Researcher: The surface this antibody Fv covers on bacterial biotin carboxylase takes in the first strand of the sequence shown, a stretch of strand near its middle, and the neighbouring loops.

The target sequence is: MSETIQSDMGANVWKILVAPGDRVEEESTLMILEAMKMEIPILAEDAGTVVAVHVAEGDSVASGQPLVEFETA

The starting Fv is: VH: EVQLVQSGAEVKKPGESLKISCKGSGYTFIFRNHGWVRQMPGKGLEWMGIINPIWSVTRYSPSFQGQVTISADKSITTAYLQWSSLKASDTAMYYCARPISLGSGQGFKLWGQGTLVTVSS VL: DIVMTQTPLSSPVTLGQPASISCRSSQSVEQSYGINRLSWLQQRPGQPPRLLIYEASNRKSGVPDRFSGSGAGTDFTLKISRVEAEDVGVYYCMQTLKDPWTFGGGTKVEIK

Co-folded model of the target and the binder:
């Protein structure tokens, strides 16, 4: 089952910690965004596999913007 | 274990104040918003509001704006719902809930057990 | 406010038979990048709600595959392919696109 993990706010992509094909556990950090001088981790909501990463480090993203395509077990 | 544990049932009189709590454990509290949902006896669910603990920013349903206060104490990983003056119509079950992600929702993933508040007239 | 209308209000079902619950929103709950901000909750008697489906069709981990969600925009459906005794309860749809977040009125599923 595929899901799209989205940004909840306008932010800059500071670090991406995963790549397509990676398996992750629930609550794993997928990437870190920066907004208002705060580091905001984007977390996996369930265990699963990264299908795609739609952004690159240094990108600006908007609220609701897709970040990671994810397949849950 | 990831969980939300709410404070116990309350029996109050109209005009009294009340603050109920929701303690989160098993996850990093400040990276999750926390919301409150009312269920009046025999009725459906009503969204009351949600707090972003990083900036201490609270968003309220217009129906509850000015009627309750939502707050959090991140040092003890606890969200609160508070009335300054209870009314009999506040008699309900109150749930805290955590959305899937910070800021907005793909639904409330995790729910507390509920706190029954009874305000006798 | 986005009004969420559920039908039916009550769904008595013979054990092992399917159930289908409709949720219609007064405006689209699809966000600008094409994701529907629509969830389905189950509340068993005497219990808190629990999440079944998010993003209209994604089953939460641990939810049986007899539950499925479908739809987009303003028109959504929850299906239970074969109702079991444990499925008795009230089902709610919920939108999280716009404040205030709003729930449907609920659909009571019961065994007849």

Modeller: All structures and binding effects here are predicted by computation, not measured. Numbering runs sequentially along each chain, and antibody residues are marked heavy-chain or light-chain.

Researcher: What happens with heavy-chain S101D plus light-chain Y33N, R37N and Y54L?

Modeller: Predicted binding is weaker, so the start remains the template, the design we build on. There, light-chain Y33 lies against target G64, Q65 and P66, while light-chain R37 and Y54 hydrogen-bond to target Q6 and E3 respectively. Shorter side chains may forfeit these contacts, but the variant has no reliable pose to confirm that.

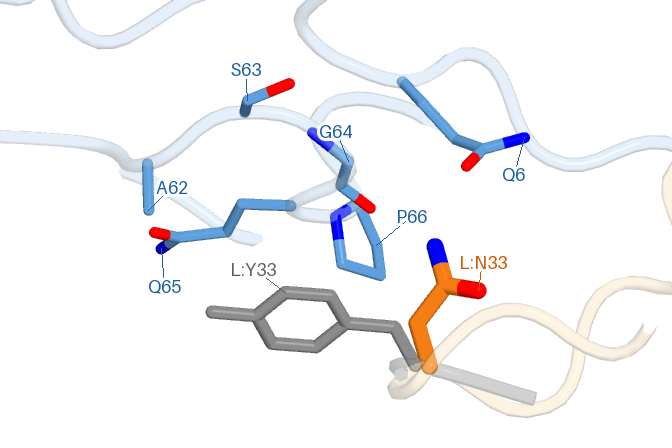
Light-chain Y33N is overlaid on the template's pose near target G64, Q65 and P66, with the old side chain gray, the new one orange and target residues blue. These views use one predicted model apiece and draw its polar contacts as dashes; the text goes by what most predictions agree on, which may be fewer bonds.

Researcher: And heavy-chain S101R with light-chain Y33R, I35L and Y54L?

Modeller: Predicted binding is about the same, and the template stays. Heavy-chain S101 grazes target D8 and E45, so an arginine near those acids might offset losses elsewhere. The new arrangement is too uncertain to tell.

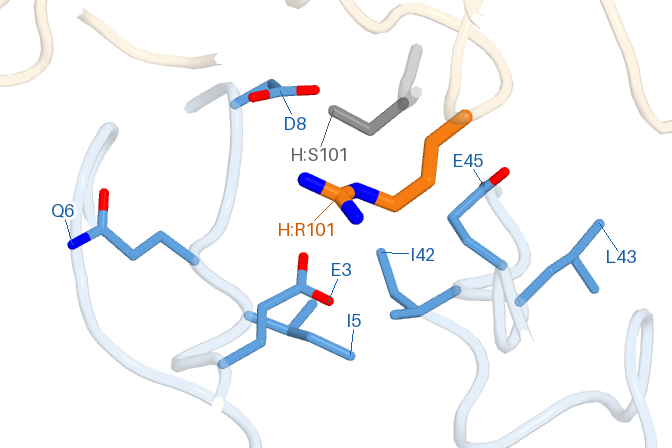
Heavy-chain S101R is shown with target E3, D8 and E45.

Researcher: What about heavy-chain I54N with light-chain Y33L and I35V?

Modeller: This design is predicted to bind more weakly and is dropped. In the template, heavy-chain I54 rests on target M38, and light-chain I35 on target T4 and Q6. Smaller or more polar replacements plausibly cover less surface, though they cannot be placed with confidence.

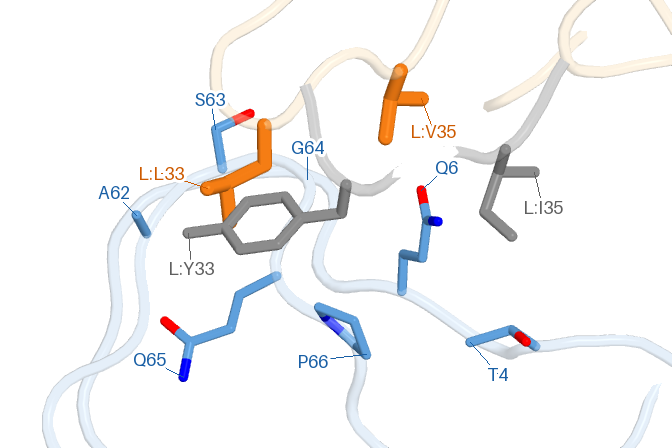
Light-chain Y33L and I35V appear beside target T4, Q6 and P66.

Researcher: What does light-chain I35F, in CDR-L1, do alone?

Modeller: It makes predicted binding much stronger, and this design becomes the template. The phenylalanine keeps the isoleucine's contacts with target T4 and Q6 and also reaches P66. Aromatic rings pack well against proline, which probably explains the gain, although polar contacts also rearrange elsewhere.

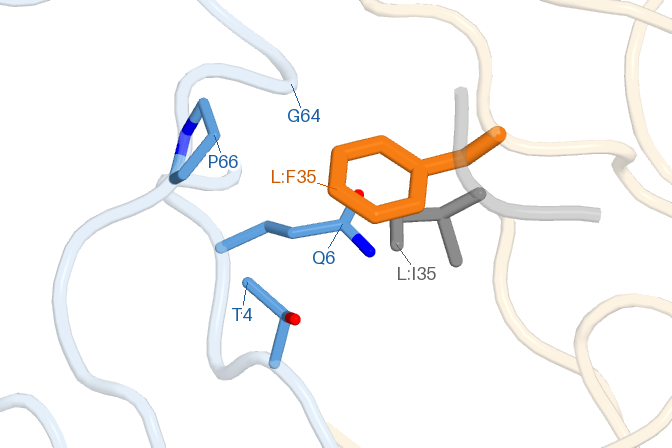
Light-chain I35F is drawn with target T4, Q6, G64 and P66.

Researcher: How does heavy-chain T28S, in CDR-H1, fare?

Modeller: Predicted binding is stronger, and the edit is carried forward. The threonine only brushes target E27, whereas the serine forms a backbone hydrogen bond with it. Removing the methyl group may let the loop settle closer.

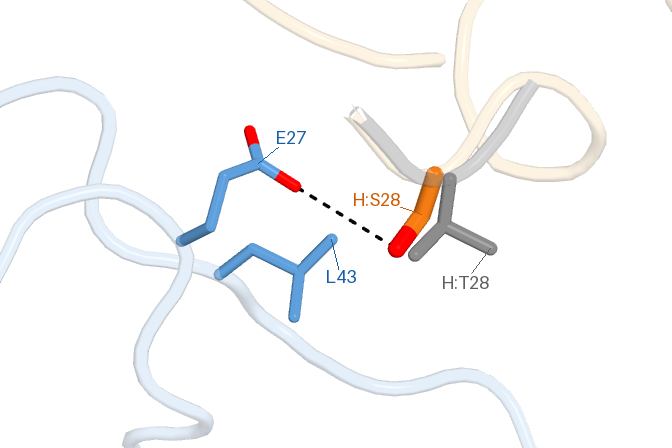
Heavy-chain T28S is shown near target E27 and L43.

Researcher: Suppose heavy-chain F31N comes with light-chain F35T and R59V?

Modeller: The prediction is much weaker binding, so the template stands. Light-chain T35 hydrogen-bonds to target Q6 but gives up the ring's packing across T4, Q6 and P66. Light-chain V59 scarcely reaches target M1, where the arginine rests, while heavy-chain N31 still meets target P41. Lost nonpolar contact is a likely cause, but no edit can be singled out.

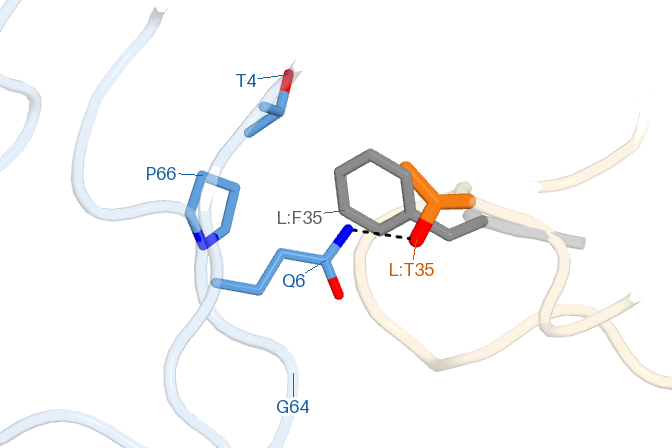
Light-chain F35T appears with target T4, Q6 and P66.

Researcher: What about heavy-chain I54V, in CDR-H2?

Modeller: Predicted binding is essentially unchanged, and the edit is not kept. Either side chain only skims target M38 and I40, so trimming one carbon seems to matter little here.

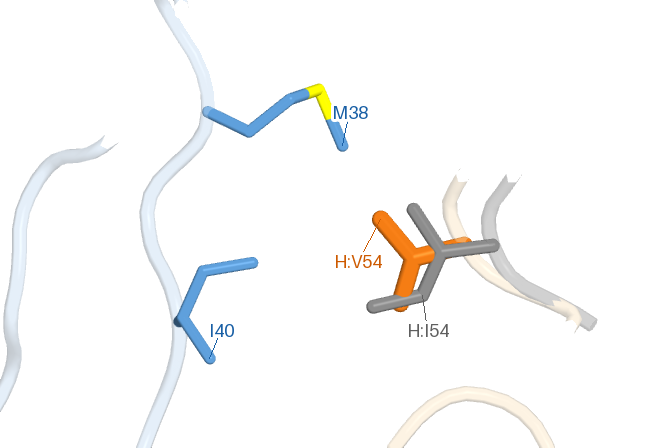
Heavy-chain I54V is drawn beside target M38 and I40.

Researcher: And light-chain F35L?

Modeller: Weaker binding is predicted, so phenylalanine stays. Leucine still covers target T4 and Q6 but, like isoleucine, misses P66. Heavy-chain L102 also loses its hold on target D8, amid other shifts. Being hydrophobic is apparently not enough at light-chain position 35 without the ring's reach.

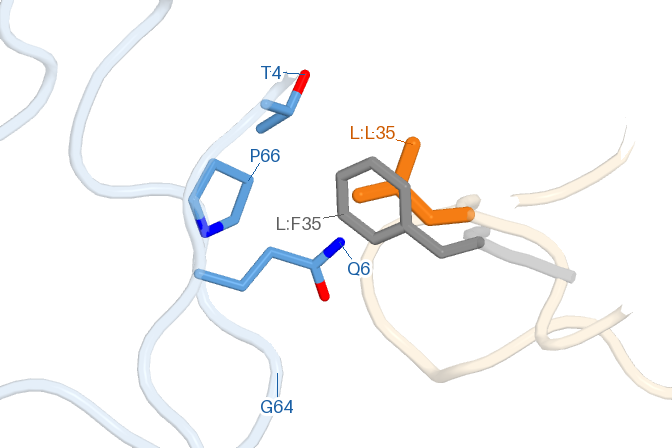
Light-chain F35L is shown with target T4, Q6 and P66.

Researcher: What comes of heavy-chain G103L and Q106R with light-chain Q31A and N58T?

Modeller: Predicted binding holds about level, and the template is retained. Heavy-chain L103 adds packing against target D8 and M9, heavy-chain R106 leans on target Q6, and light-chain T58 meets target M1. However, light-chain A31 cannot make the glutamine's hydrogen bond to the target G64 backbone. Gains and losses may cancel.

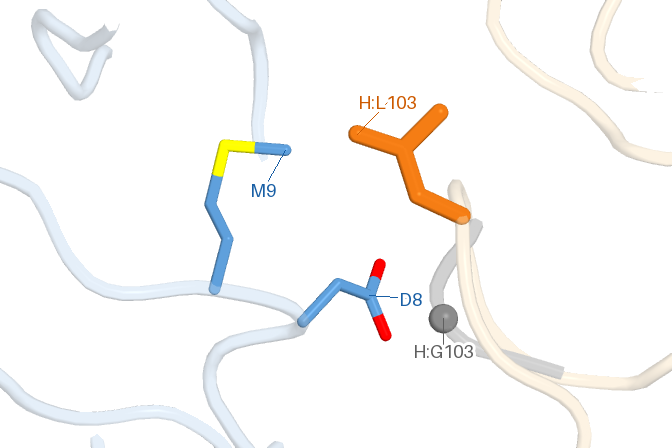
Heavy-chain G103L appears next to target D8 and M9.

Researcher: How about heavy-chain I54V, P99D and Q106R together?

Modeller: They give stronger predicted binding, and all enter the template. In CDR-H3, heavy-chain Q106 hardly touches the target, but R106 forms a salt bridge with target E3 and a hydrogen bond to the T4 backbone. Heavy-chain V54 and W55 now sit against target M38 and I40. Heavy-chain D99 makes no lasting target contact. It might help orient the arginine, which lacks that salt bridge in the previous design, but its effect is not isolated.

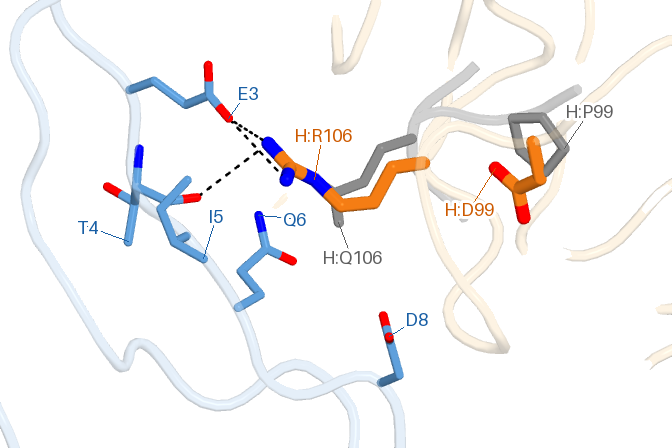
Heavy-chain Q106R and P99D are drawn with target E3, T4 and Q6.

Researcher: What follows from heavy-chain R32I, V54D and W55Y plus light-chain E55I?

Modeller: Binding is predicted to be far weaker, and the design is set aside. It has no dependable pose, so the reasons are inferred from the template. Isoleucines cannot reproduce the salt bridges from heavy-chain R32 to target E27 and E45, or the hydrogen bond from light-chain E55 to target Q6. Heavy-chain D54 would also put a charge against nonpolar target M38 and I40.

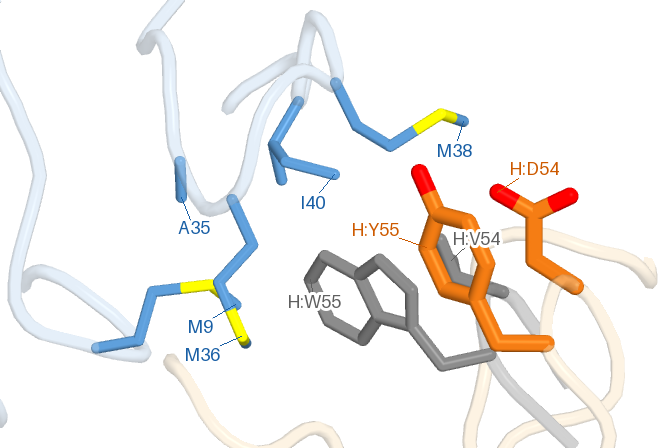
Heavy-chain W55Y and V54D are overlaid on the template's pose near target M9, M36, M38 and I40.

Researcher: And heavy-chain R106N by itself?

Modeller: Predicted binding weakens, so the template keeps arginine. The short, neutral asparagine loses both the salt bridge to target E3 and the bond to the T4 backbone, and merely grazes Q6. This suggests that the arginine's length and charge contribute.

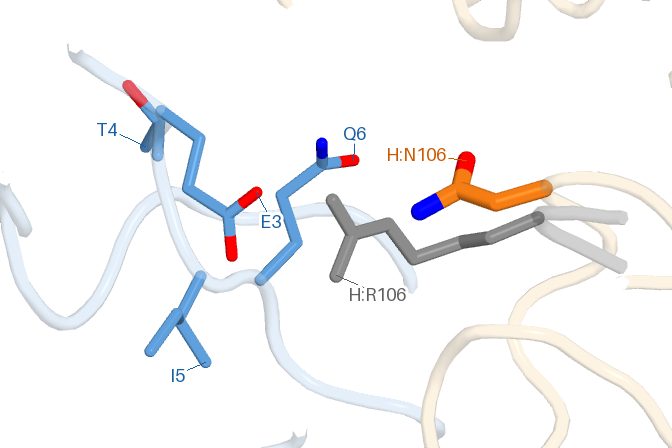
Heavy-chain R106N is shown with target E3, T4 and Q6.

Researcher: What about heavy-chain W55Q with light-chain F35L and S61T?

Modeller: That combination is weaker in predicted binding and is not adopted. Heavy-chain W55 spreads over target M9, M36, M38 and I40, while glutamine retains only M36. Light-chain L35 again misses target P66. A new hydrogen bond from light-chain T61 to target D46 apparently fails to compensate. Since light-chain F35L alone weakens predicted binding, the glutamine's share is uncertain.

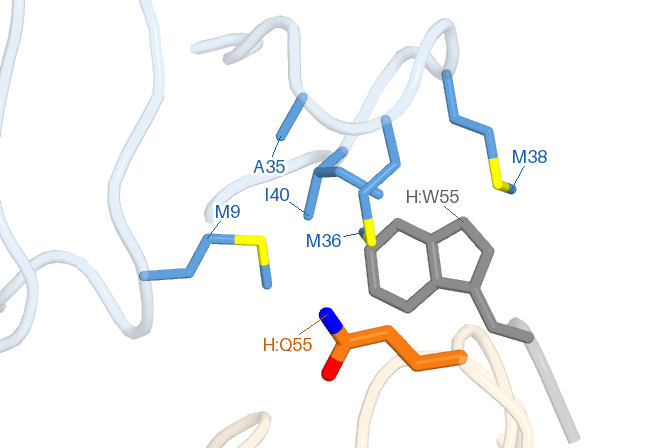
Heavy-chain W55Q appears among target M9, M36, M38 and I40.

Researcher: How do heavy-chain N33S, W55F, I100R and G103N fare?

Modeller: Predicted binding comes out stronger, making this the template. Heavy-chain R100 preserves the isoleucine's packing on target E45 and adds salt bridges to E3 and D46. Heavy-chain N103 hydrogen-bonds and packs with target D8, which the glycine only brushes. Heavy-chain F55 covers the same nonpolar patch as tryptophan, and heavy-chain position 33 has no stable target contact before or after. The added polar contacts are a plausible cause, though the edits act as a group.

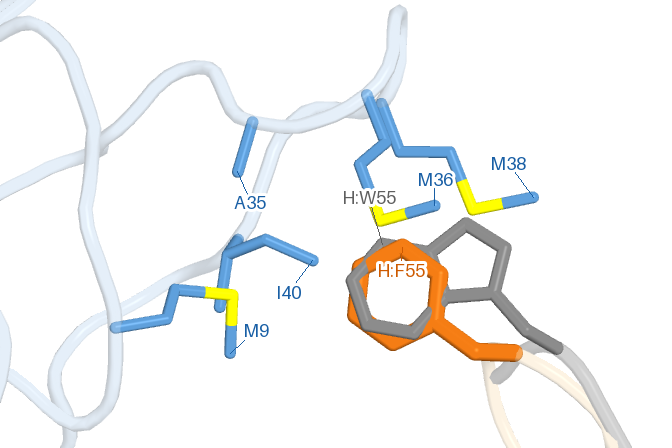
Heavy-chain W55F is drawn among target M9, M36, M38 and I40.

Researcher: And heavy-chain R100I with light-chain Q31E and F35I?

Modeller: Predicted binding is weaker, leaving the template as it is. Heavy-chain I100 gives up the salt bridges to target E3 and D46, and light-chain I35 loses target P66. Light-chain E31 hydrogen-bonds to target Q6 instead of the G64 backbone. The losses fit the earlier designs, but their separate costs are unknown.

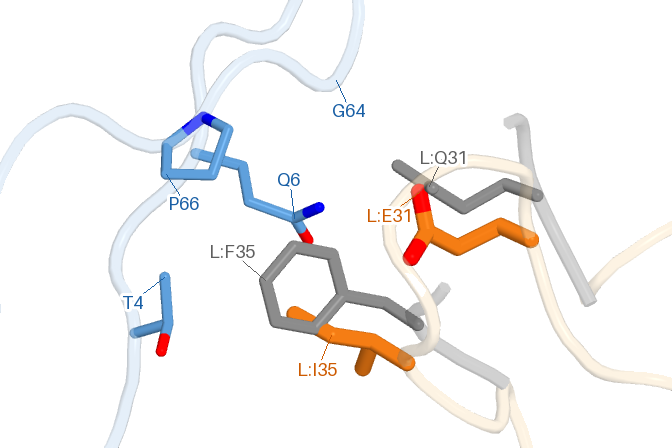
Light-chain F35I and Q31E are shown with target T4, Q6, G64 and P66.

Researcher: Which design ranks highest overall?

Modeller: The current template, with much stronger predicted binding than the start and a confidently modelled interface. It carries heavy-chain T28S, N33S, I54V, W55F, P99D, I100R, G103N and Q106R, plus light-chain I35F.

Its sequence is: VH: EVQLVQSGAEVKKPGESLKISCKGSGYSFIFRSHGWVRQMPGKGLEWMGIINPVFSVTRYSPSFQGQVTISADKSITTAYLQWSSLKASDTAMYYCARDRSLNSGRGFKLWGQGTLVTVSS VL: DIVMTQTPLSSPVTLGQPASISCRSSQSVEQSYGFNRLSWLQQRPGQPPRLLIYEASNRKSGVPDRFSGSGAGTDFTLKISRVEAEDVGVYYCMQTLKDPWTFGGGTKVEIK

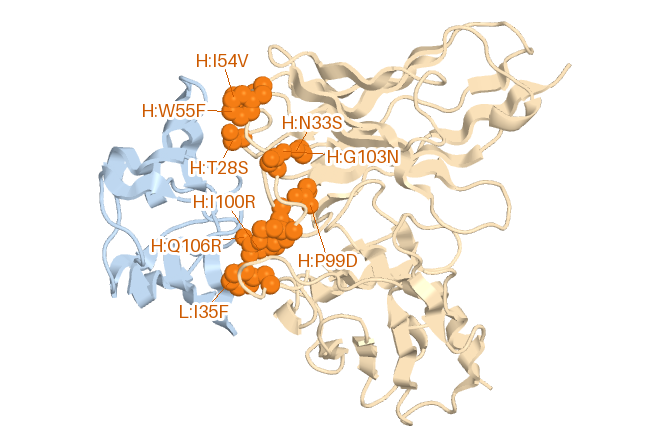
The whole final complex shows the target in pale blue, the binder in pale orange, and side chains that differ from the start as orange spheres.

Researcher: What does this target want from a binder?

Modeller: The predictions favor an aromatic ring at light-chain 35 spanning target T4, Q6 and P66, a long positive side chain at heavy-chain 106 reaching target E3, and a small serine at heavy-chain 28 beside target E27. Single edits support each of these.

With less certainty, combined edits and modelled contacts favor positive residues at heavy-chain 32, 98, 100 and 109, facing target E3, E27, E45 and D46. They also favor phenylalanine or tryptophan at heavy-chain 55 over the target's methionine-rich patch, a nonpolar neighbour at heavy-chain 54, and hydrogen bonds from heavy-chain 101 to 104 around target D8. Light-chain Y33 covers target G64 to P66, while light-chain R37 and E55 bond to target Q6, and light-chain Y54 to target E3.

The predictions argue against replacing the light-chain F35 ring with smaller side chains, removing positive charges that face the target's acids, or putting polar groups on its methionine patch.